The target was a putative transcriptional regulator from Alphaproteobacteria, possibly a single domain of a larger protein, and the binder was a 120-residue nanobody.

Target sequence: MSGMPLIAGCLIGGICGLRSSMGDIQNRLGRNVARLRKAAGMSQETFADHVPIARSYISDIERGARNPTIEVVERLAKALGVNAGTLLD

Starting nanobody: QVQLQESGGGLVQAGGSLRLSCAASGSGFSFILMGWYRQAPGKQRELVAHSTYAGGTDYADSVKGRFTISRDNAKNTVYLQMNSLKPEDTAVYYCNAVAVYSSGDIYEYWGQGTQVTVSS

The predicted pose of the binder on its target:
Amino acid sequence: MSGMPLIAGCLIGGICGLRSSMGDIQNRLGRNVARLRKAAGMSQETFADHVPIARSYISDIERGARNPTIEVVERLAKALGVNAGTLLD
Amino acid sequence: QVQLQESGGGLVQAGGSLRLSCAASGSGFSFILMGWYRQAPGKQRELVAHSTYAGGTDYADSVKGRFTISRDNAKNTVYLQMNSLKPEDTAVYYCNAVAVYSSGDIYEYWGQGTQVTVSS
Repeated sequence: MSGMPLIAGCLIGGICGLRSSMGDIQNRLGRNVARLRKAAGMSQETFADHVPIARSYISDIERGARNPTIEVVERLAKALGVNAGTLLD
Repeated sequence: QVQLQESGGGLVQAGGSLRLSCAASGSGFSFILMGWYRQAPGKQRELVAHSTYAGGTDYADSVKGRFTISRDNAKNTVYLQMNSLKPEDTAVYYCNAVAVYSSGDIYEYWGQGTQVTVSS
């Protein structure tokens, strides 16, 4: 068992301490935005219009490829009707 | 626990108007989507209109220009103003809402339905 991470991307034992940790919060944000947008029945384009923000920016956020400012996170949250903390958990 | 309470249904002559209301009870959540579906006898339930928290709206083609959805986020209430009613609008109308709790959990809720009957 061991906290012996091999290098990056531990494959054995299910322990993975070196996945892109810099992108972990970006991935959580992206998943939460996508989940809530879909639950509200909105396409990426429709949601982008409501924020407002470019559609490509929404796409980047949802796939975890962008580190938006806190101000942008708050605008996303307001467009969805949730607290910003809900997006970051 | 969330409960949805519809009101405003009834019998009306073709060309008339009705206003449906749906008030949501409960606390600890936000409604990211509220709206209305309808089901006529022998047909599948269909979307009539949705309203997102930010005020975006979406309508079935069959009701565009005749129905208007609105919501009051402070009261967790959604309204459907139905004008120029046709016999084809006869159905049970259901309030629908999607709630997000502070935990991030998402729940969908349905009202019990209110009958709208449009006579020719």

The site of interest on the target was mostly helical, taking in R35, L36, A39, A40, T46, H50, K78, A79, L80 and T86, with loop residues G41, M42, G81, V82, N83 and D89. Numbering runs sequentially along each chain and follows no antibody scheme.

All structures and binding effects here are model predictions, and experiments might show something different. Each variant carried one or two swaps in the nanobody and was compared with the parent sequence, the best design up to that point. The first parent was the starting nanobody, which the model could not place on the target with confidence.

## Variant 1: I32F/L33Q

Two neighboring aliphatic residues in CDR1 became an aromatic phenylalanine and a polar glutamine. Neither old residue had contacts that could be trusted. The variant underperformed in silico and was set aside. Its placement was also uncertain, so contacts could not explain the decline, and neither swap could be singled out.

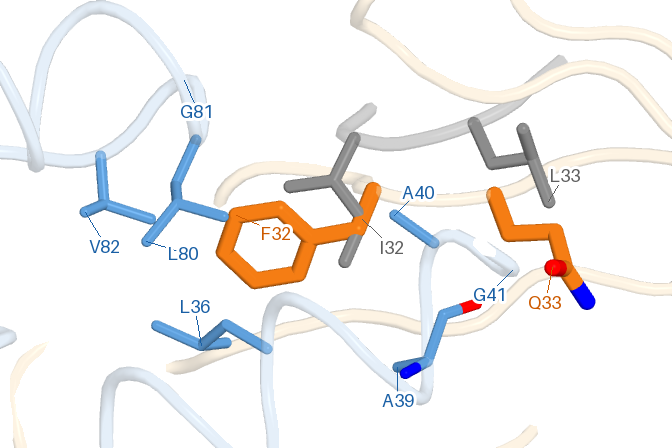
The I32F/L33Q swaps near target L36, A39, A40 and L80 to V82, with old side chains in gray, new ones in orange and target residues in blue. These views use one predicted model apiece and draw its polar contacts as dashes; the description keeps to bonds found in a majority of the models.

## Variant 2: V98S

This swap replaced a small hydrophobic residue in CDR3, whose partners were still unknown, with a polar one. By the model, the variant was about as likely to bind as before, and the parent sequence stayed. The nanobody still had no reliable position on the target.

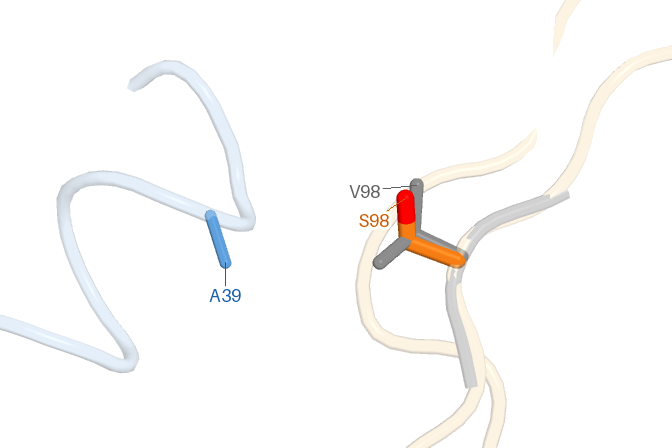
V98S beside target A39, with the old binder laid onto the new pose.

## Variant 3: S102T

Further along CDR3, S102, also without known partners, gained a methyl group by becoming threonine. In silico performance was essentially unchanged, and the swap was not kept. This conservative change left the binding mode unresolved.

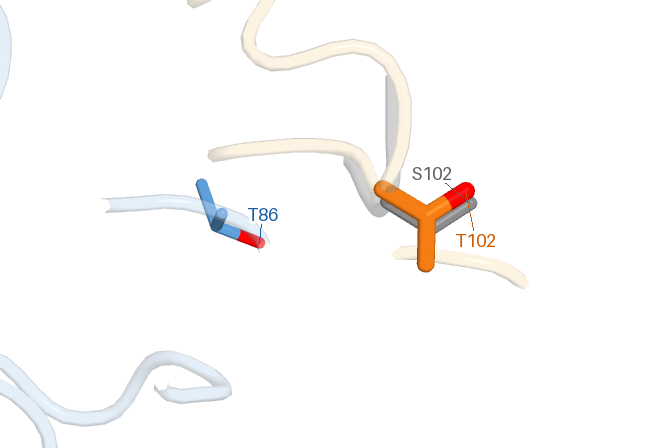
S102T beside target T86.

## Variant 4: G56F

G56 in CDR2 had no side chain and no established contacts, and the swap gave it a large aromatic ring. The variant outperformed the starting nanobody in silico and became the parent sequence.

The model now settled on a pose, with F56 lying against target T46 and H50. A phenyl ring can cover a threonine methyl group and rest against a histidine ring, so it probably supplied an anchor that glycine could not.

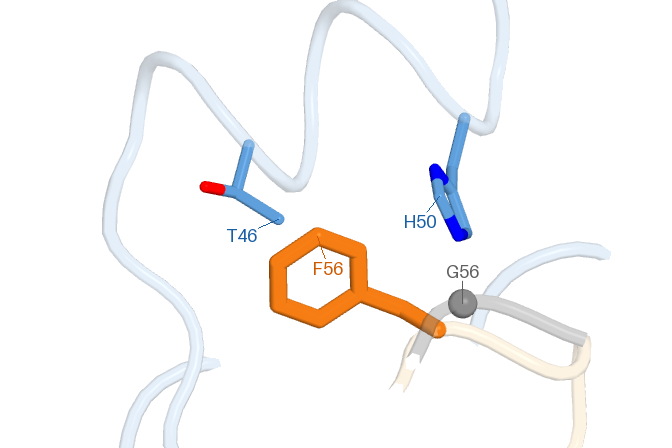
G56F beside target T46 and H50.

## Variant 5: L33I

In the new parent sequence, L33 of CDR1 rested on target A40. It was exchanged for its isomer, isoleucine. The model judged this variant less likely to bind, and leucine stayed. The pose became uncertain again. The two residues are similarly hydrophobic, so shape was the likely issue: isoleucine branches closer to the backbone and may have fitted poorly against the alanine.

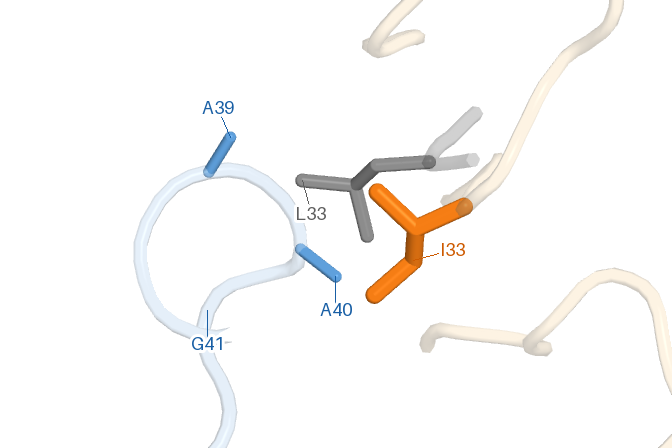
L33I beside target A39, A40 and G41.

## Variant 6: S30N/S102G

S30 in CDR1 had formed a hydrogen bond to the backbone of target G81, while S102 in CDR3 only grazed target T86. With asparagine and glycine in their places, the variant was more likely to bind, by the model, and both swaps were carried forward.

N30 lacked that hydrogen bond and lightly brushed target G81, V82 and N83, while G102 still just reached target T86. These faint contacts did not explain the gain, and the pairing left its source open.

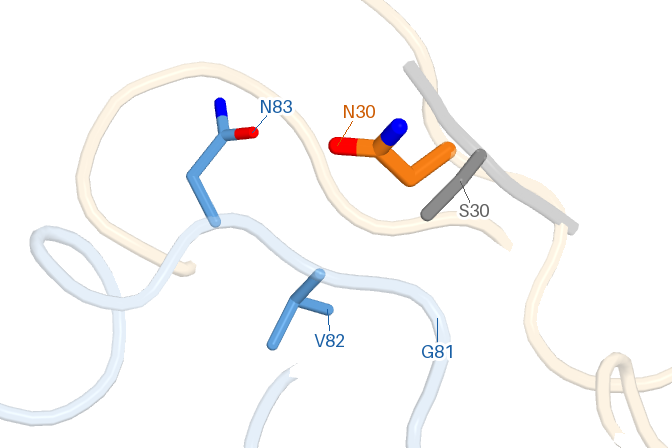
S30N beside target G81, V82 and N83.

## Variant 7: L33M/V100A

L33, on target A40, became the more flexible methionine. V100 in CDR3, which sat against target L36 and V82, was shortened to alanine. The pair underperformed by a wide margin in silico and was discarded.

M33 still met target A40, but A100 only skimmed target L36, V82 and T86. The nanobody's I32 lost its contact with target A40, while its own H50 gained one with target G41, and F56 reached target M42. Thinner hydrophobic packing at position 100 was a plausible cost, though either swap could have contributed.

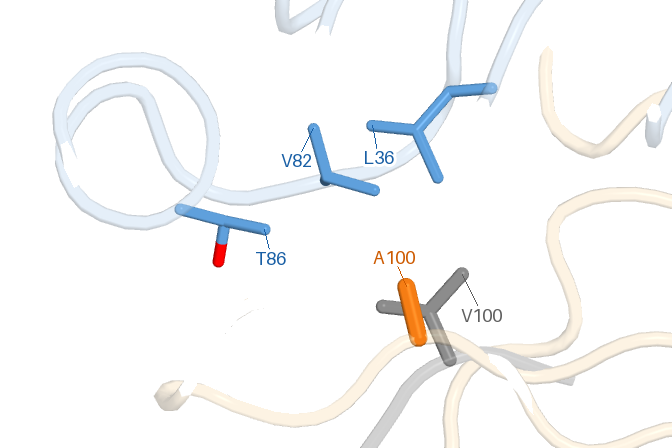
V100A beside target L36, V82 and T86.

## Variant 8: L33E

Here the leucine covering target A40 was replaced with negatively charged glutamate. By the model, binding became far less likely, so the parent sequence was retained. No dependable pose remained. An alanine methyl group offers a carboxylate nothing in return for the water it must shed, which probably added to the cost of losing leucine's fit.

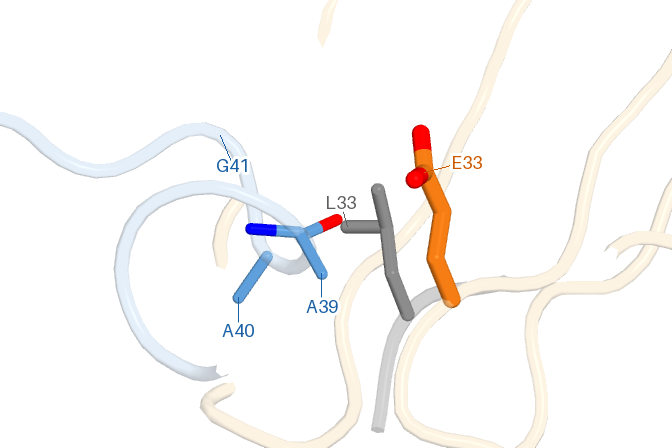
L33E beside target A39, A40 and G41.

## Variant 9: F56Y/I106D

F56, against target T46 and H50, gained a hydroxyl group. I106 in CDR3, which lay across target R35, L36 and A39, became aspartate. This variant badly underperformed its parent in silico, and neither swap was kept.

The model could no longer place the nanobody reliably. Aspartate might seem a good partner for target R35, but it would also put a charge against leucine and alanine. That was one possible cause, and the effect of the tyrosine could not be separated from it.

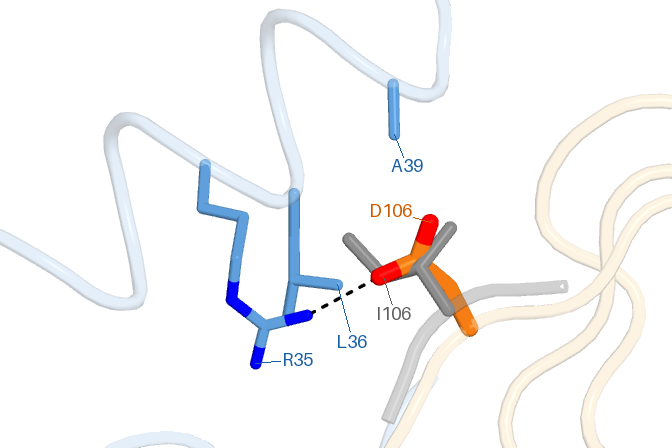
I106D beside target R35, L36 and A39.

## Variant 10: Y53N/I106M

Y53 in CDR2, whose contact was target G81, became the smaller asparagine. At the same time, methionine replaced I106 on target R35, L36 and A39. The model rated the result much less likely to bind, and it was dropped.

Confidence in the pose was lost. One swap removed an aromatic surface and the other traded a compact branched side chain for a flexible one, so either or both may have loosened the fit.

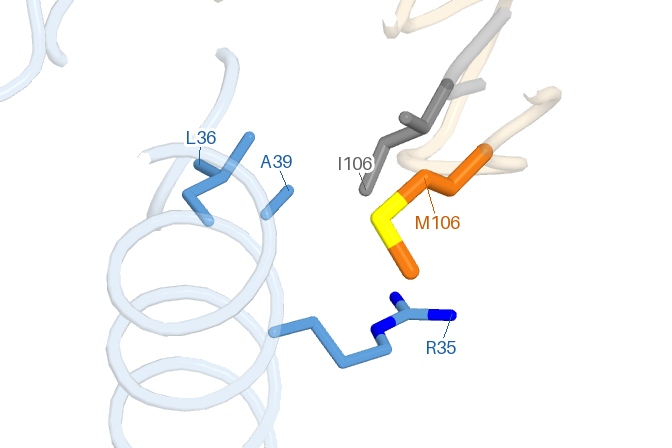
I106M beside target R35, L36 and A39.

## Variant 11: T52S

T52 in CDR2 sat against target M42, and the swap removed its methyl group while keeping the hydroxyl. In silico, the variant outperformed the parent sequence and took its place.

S52 kept the contact with target M42, and three neighbors gained partners: Y53 met target L80, A54 met target H50, and F56 met target M42. The smaller residue probably let CDR2 settle closer to the surface. A swap can matter mainly through what it allows nearby residues to do.

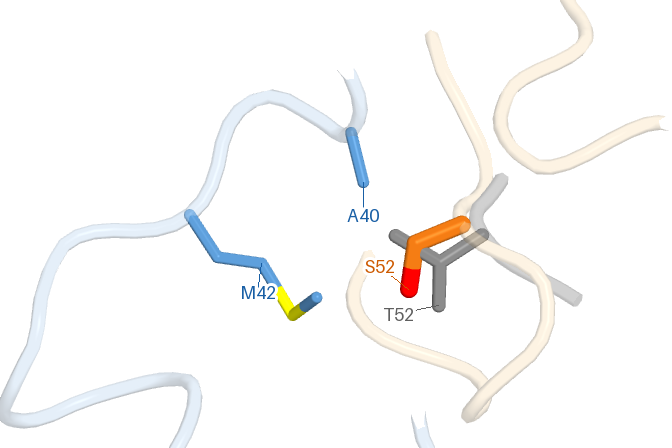
T52S beside target A40 and M42.

## Variant 12: L33K

L33, still resting on target A40, was changed to lysine, which carries a positive charge at the end of a long carbon chain. The variant was less likely to bind, by the model, and was not adopted.

K33 maintained the contact with target A40, but N30 lost its hold on target V82. Lysine's carbon chain may have imitated leucine in part, without matching the shape that supported the rest of CDR1.

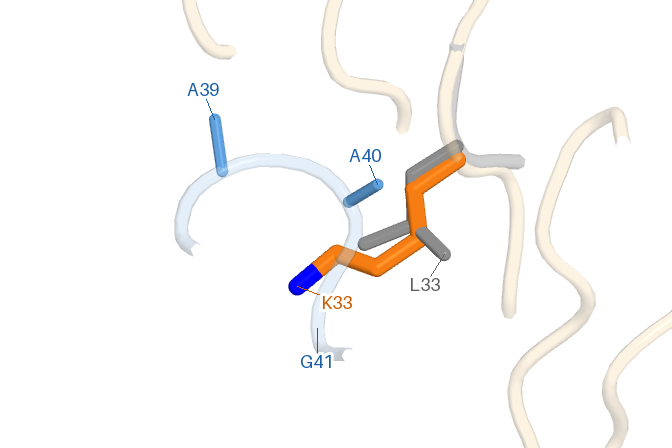
L33K beside target A39, A40 and G41.

## Variant 13: Y101T

Y101 in CDR3 made no consistent contact with the target, and it was replaced with the smaller threonine. This variant outperformed in silico and became the new parent sequence. T101 made only a glancing contact with target T86, too little to account for the gain. An effect on the conformation of CDR3 was possible but not established.

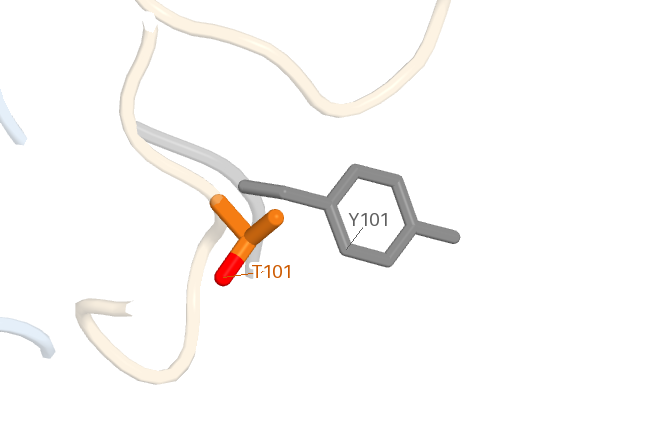
Y101T, with no target residue close enough to be drawn.

## Variant 14: L33M

Methionine again replaced the leucine on target A40, this time as the only swap. The variant underperformed in silico, and L33 remained.

M33 stayed against target A40, and I32 even gained a contact with target L36, so the contacts did not explain the decline. Leucine's particular shape again seemed to matter. The loss was milder than with L33M/V100A, hinting that V100A had its own cost, although the parents differed.

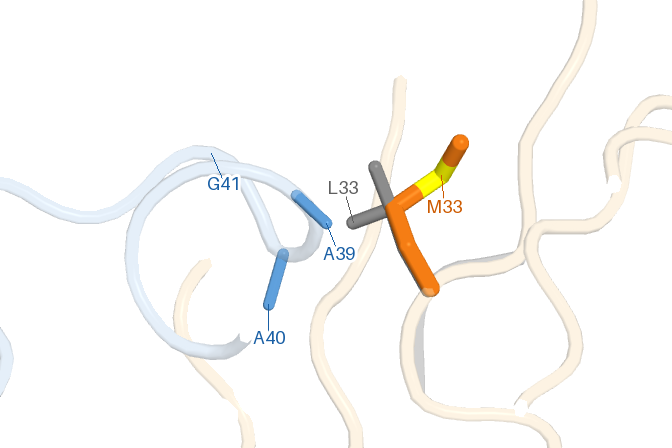
L33M beside target A39, A40 and G41.

## Variant 15: Y53Q

By now Y53 lay against both target L80 and G81. It was swapped for glutamine, which is polar and has no ring. The model found this variant far less likely to bind, and tyrosine was kept.

The nanobody's position became uncertain. Glycine leaves the target's backbone exposed, and a flat ring can lie over it while also touching the adjacent leucine. A flexible amide probably could not cover that surface.

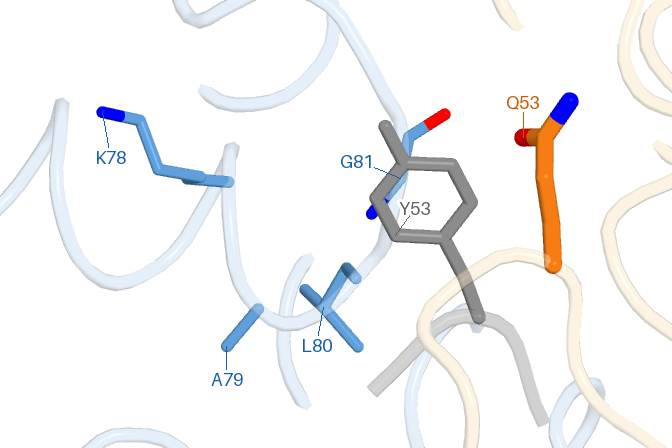
Y53Q beside target K78, A79, L80 and G81.

## Variant 16: G102S

G102 now formed a hydrogen bond to target T86 through its backbone, and this swap restored the original serine. The variant performed on a par with the parent sequence in silico, so glycine stayed.

S102 made the same backbone bond, which needs no particular side chain. This suggested that S30N mattered more in the earlier S30N/S102G pair, though the surrounding sequence had since changed.

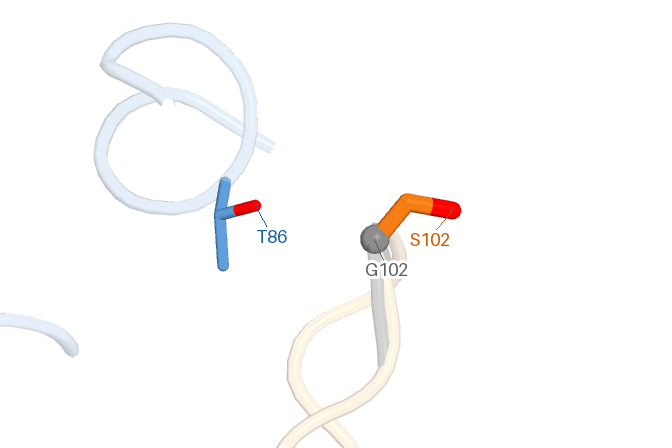
G102S beside target T86.

## Variant 17: Y53K

The tyrosine on target L80 and G81 was exchanged for lysine. By the model, the variant was less likely to bind, and the parent sequence stood.

K53 made only slight contact with target G81. N30 traded its packing against target G81 and V82 for a hydrogen bond to the backbone of target G81. The backbone of A54 gained a hydrogen bond to target H50, and S52 lost target M42. The new bonds apparently did not make up for the missing ring and the packing around it.

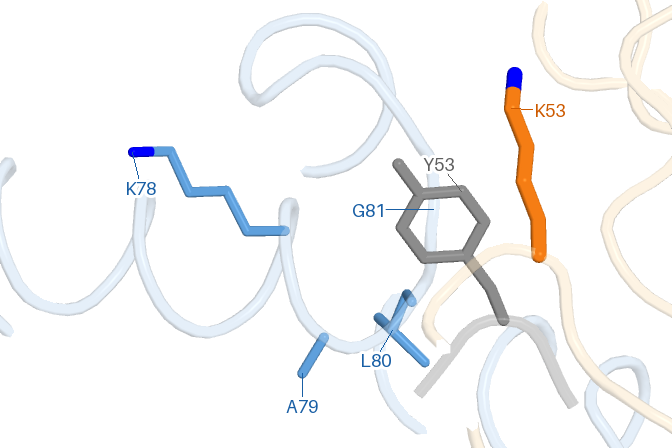
Y53K beside target K78, A79, L80 and G81.

## Variant 18: V98I/S103D

Two CDR3 residues at the margin of the interface were changed. V98, just within reach of target A39, became isoleucine, and S103, which brushed target T86 and D89, became aspartate. The model saw little difference in the likelihood of binding, and the pair was not carried forward.

I98 still only grazed target A39, while D103 put a negative charge near the like charge of target D89. Any repulsion may have been softened by water at this edge, or offset by the other swap.

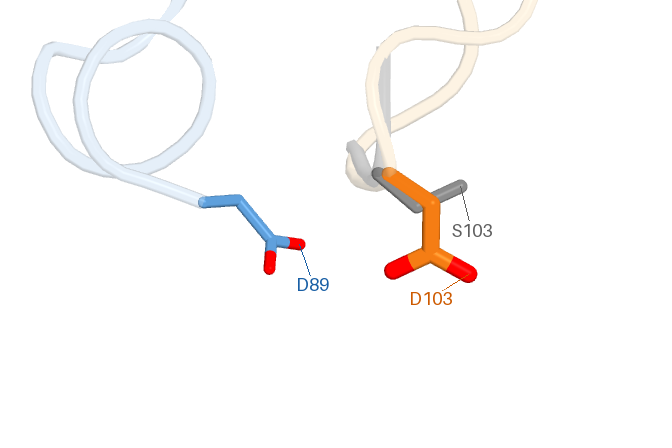
S103D beside target D89.

## Variant 19: F56G

F56, which now lay against target M42 and T46, was returned to the original glycine. The variant greatly underperformed in silico, so phenylalanine was retained.

G56 made only a faint contact with target H50, and a new contact between V98 and target A39 did not compensate. Even with the later swaps in place, the ring appeared to be a main anchor.

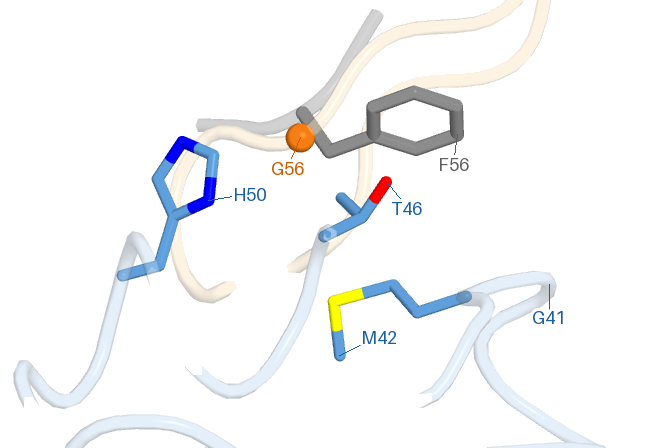
F56G beside target M42, T46, H50 and G41.

## The resulting design

The best design overall was variant 13, which carried S30N/T52S/G56F/Y101T/S102G. By the model, it was far more likely to bind than the starting nanobody, and its interface was predicted with confidence.

Final sequence: QVQLQESGGGLVQAGGSLRLSCAASGSGFNFILMGWYRQAPGKQRELVAHSSYAGFTDYADSVKGRFTISRDNAKNTVYLQMNSLKPEDTAVYYCNAVAVTGSGDIYEYWGQGTQVTVSS

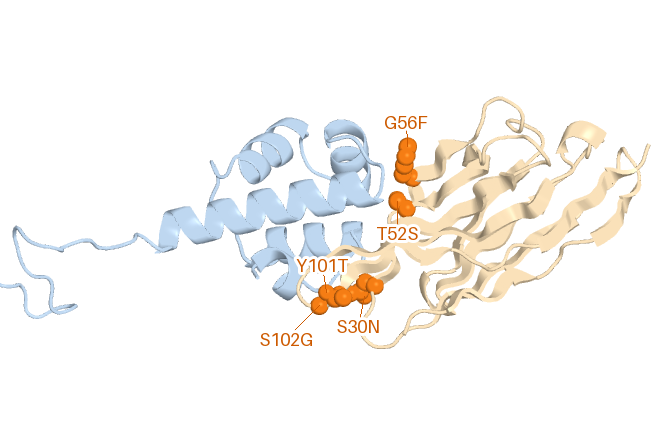
The whole final complex, with the target in pale blue, the binder in pale orange and the side chains that differ from the start as orange spheres.

## What the predictions favor

The predictions favor close, largely hydrophobic packing from all three CDRs. The clearest needs are in CDR2: phenylalanine at 56 against target M42 and T46, and tyrosine at 53 over target L80 and G81. Serine is preferred to threonine at 52, beside target M42, and A54 adds contacts with target H50 and A79.

In CDR1, the model favors leucine at 33 on target A40, and even similar hydrophobic residues fell short. I32 covers target A39 and A40, and N30 lies against target G81 and V82.

In CDR3, branched hydrophobic residues appear to suit positions 100, on target L36 and V82, and 106, on target R35, L36 and A39, although both were changed only in paired swaps. The backbones of G102 and G104 form hydrogen bonds to target T86 and R35, respectively. Threonine is favored over tyrosine at 101, while 98, 102 and 103 tolerated the swaps tried.

The predictions argue against removing the ring at 53 or 56, reshaping the side chain at 33, and placing charges on the target's nonpolar patches.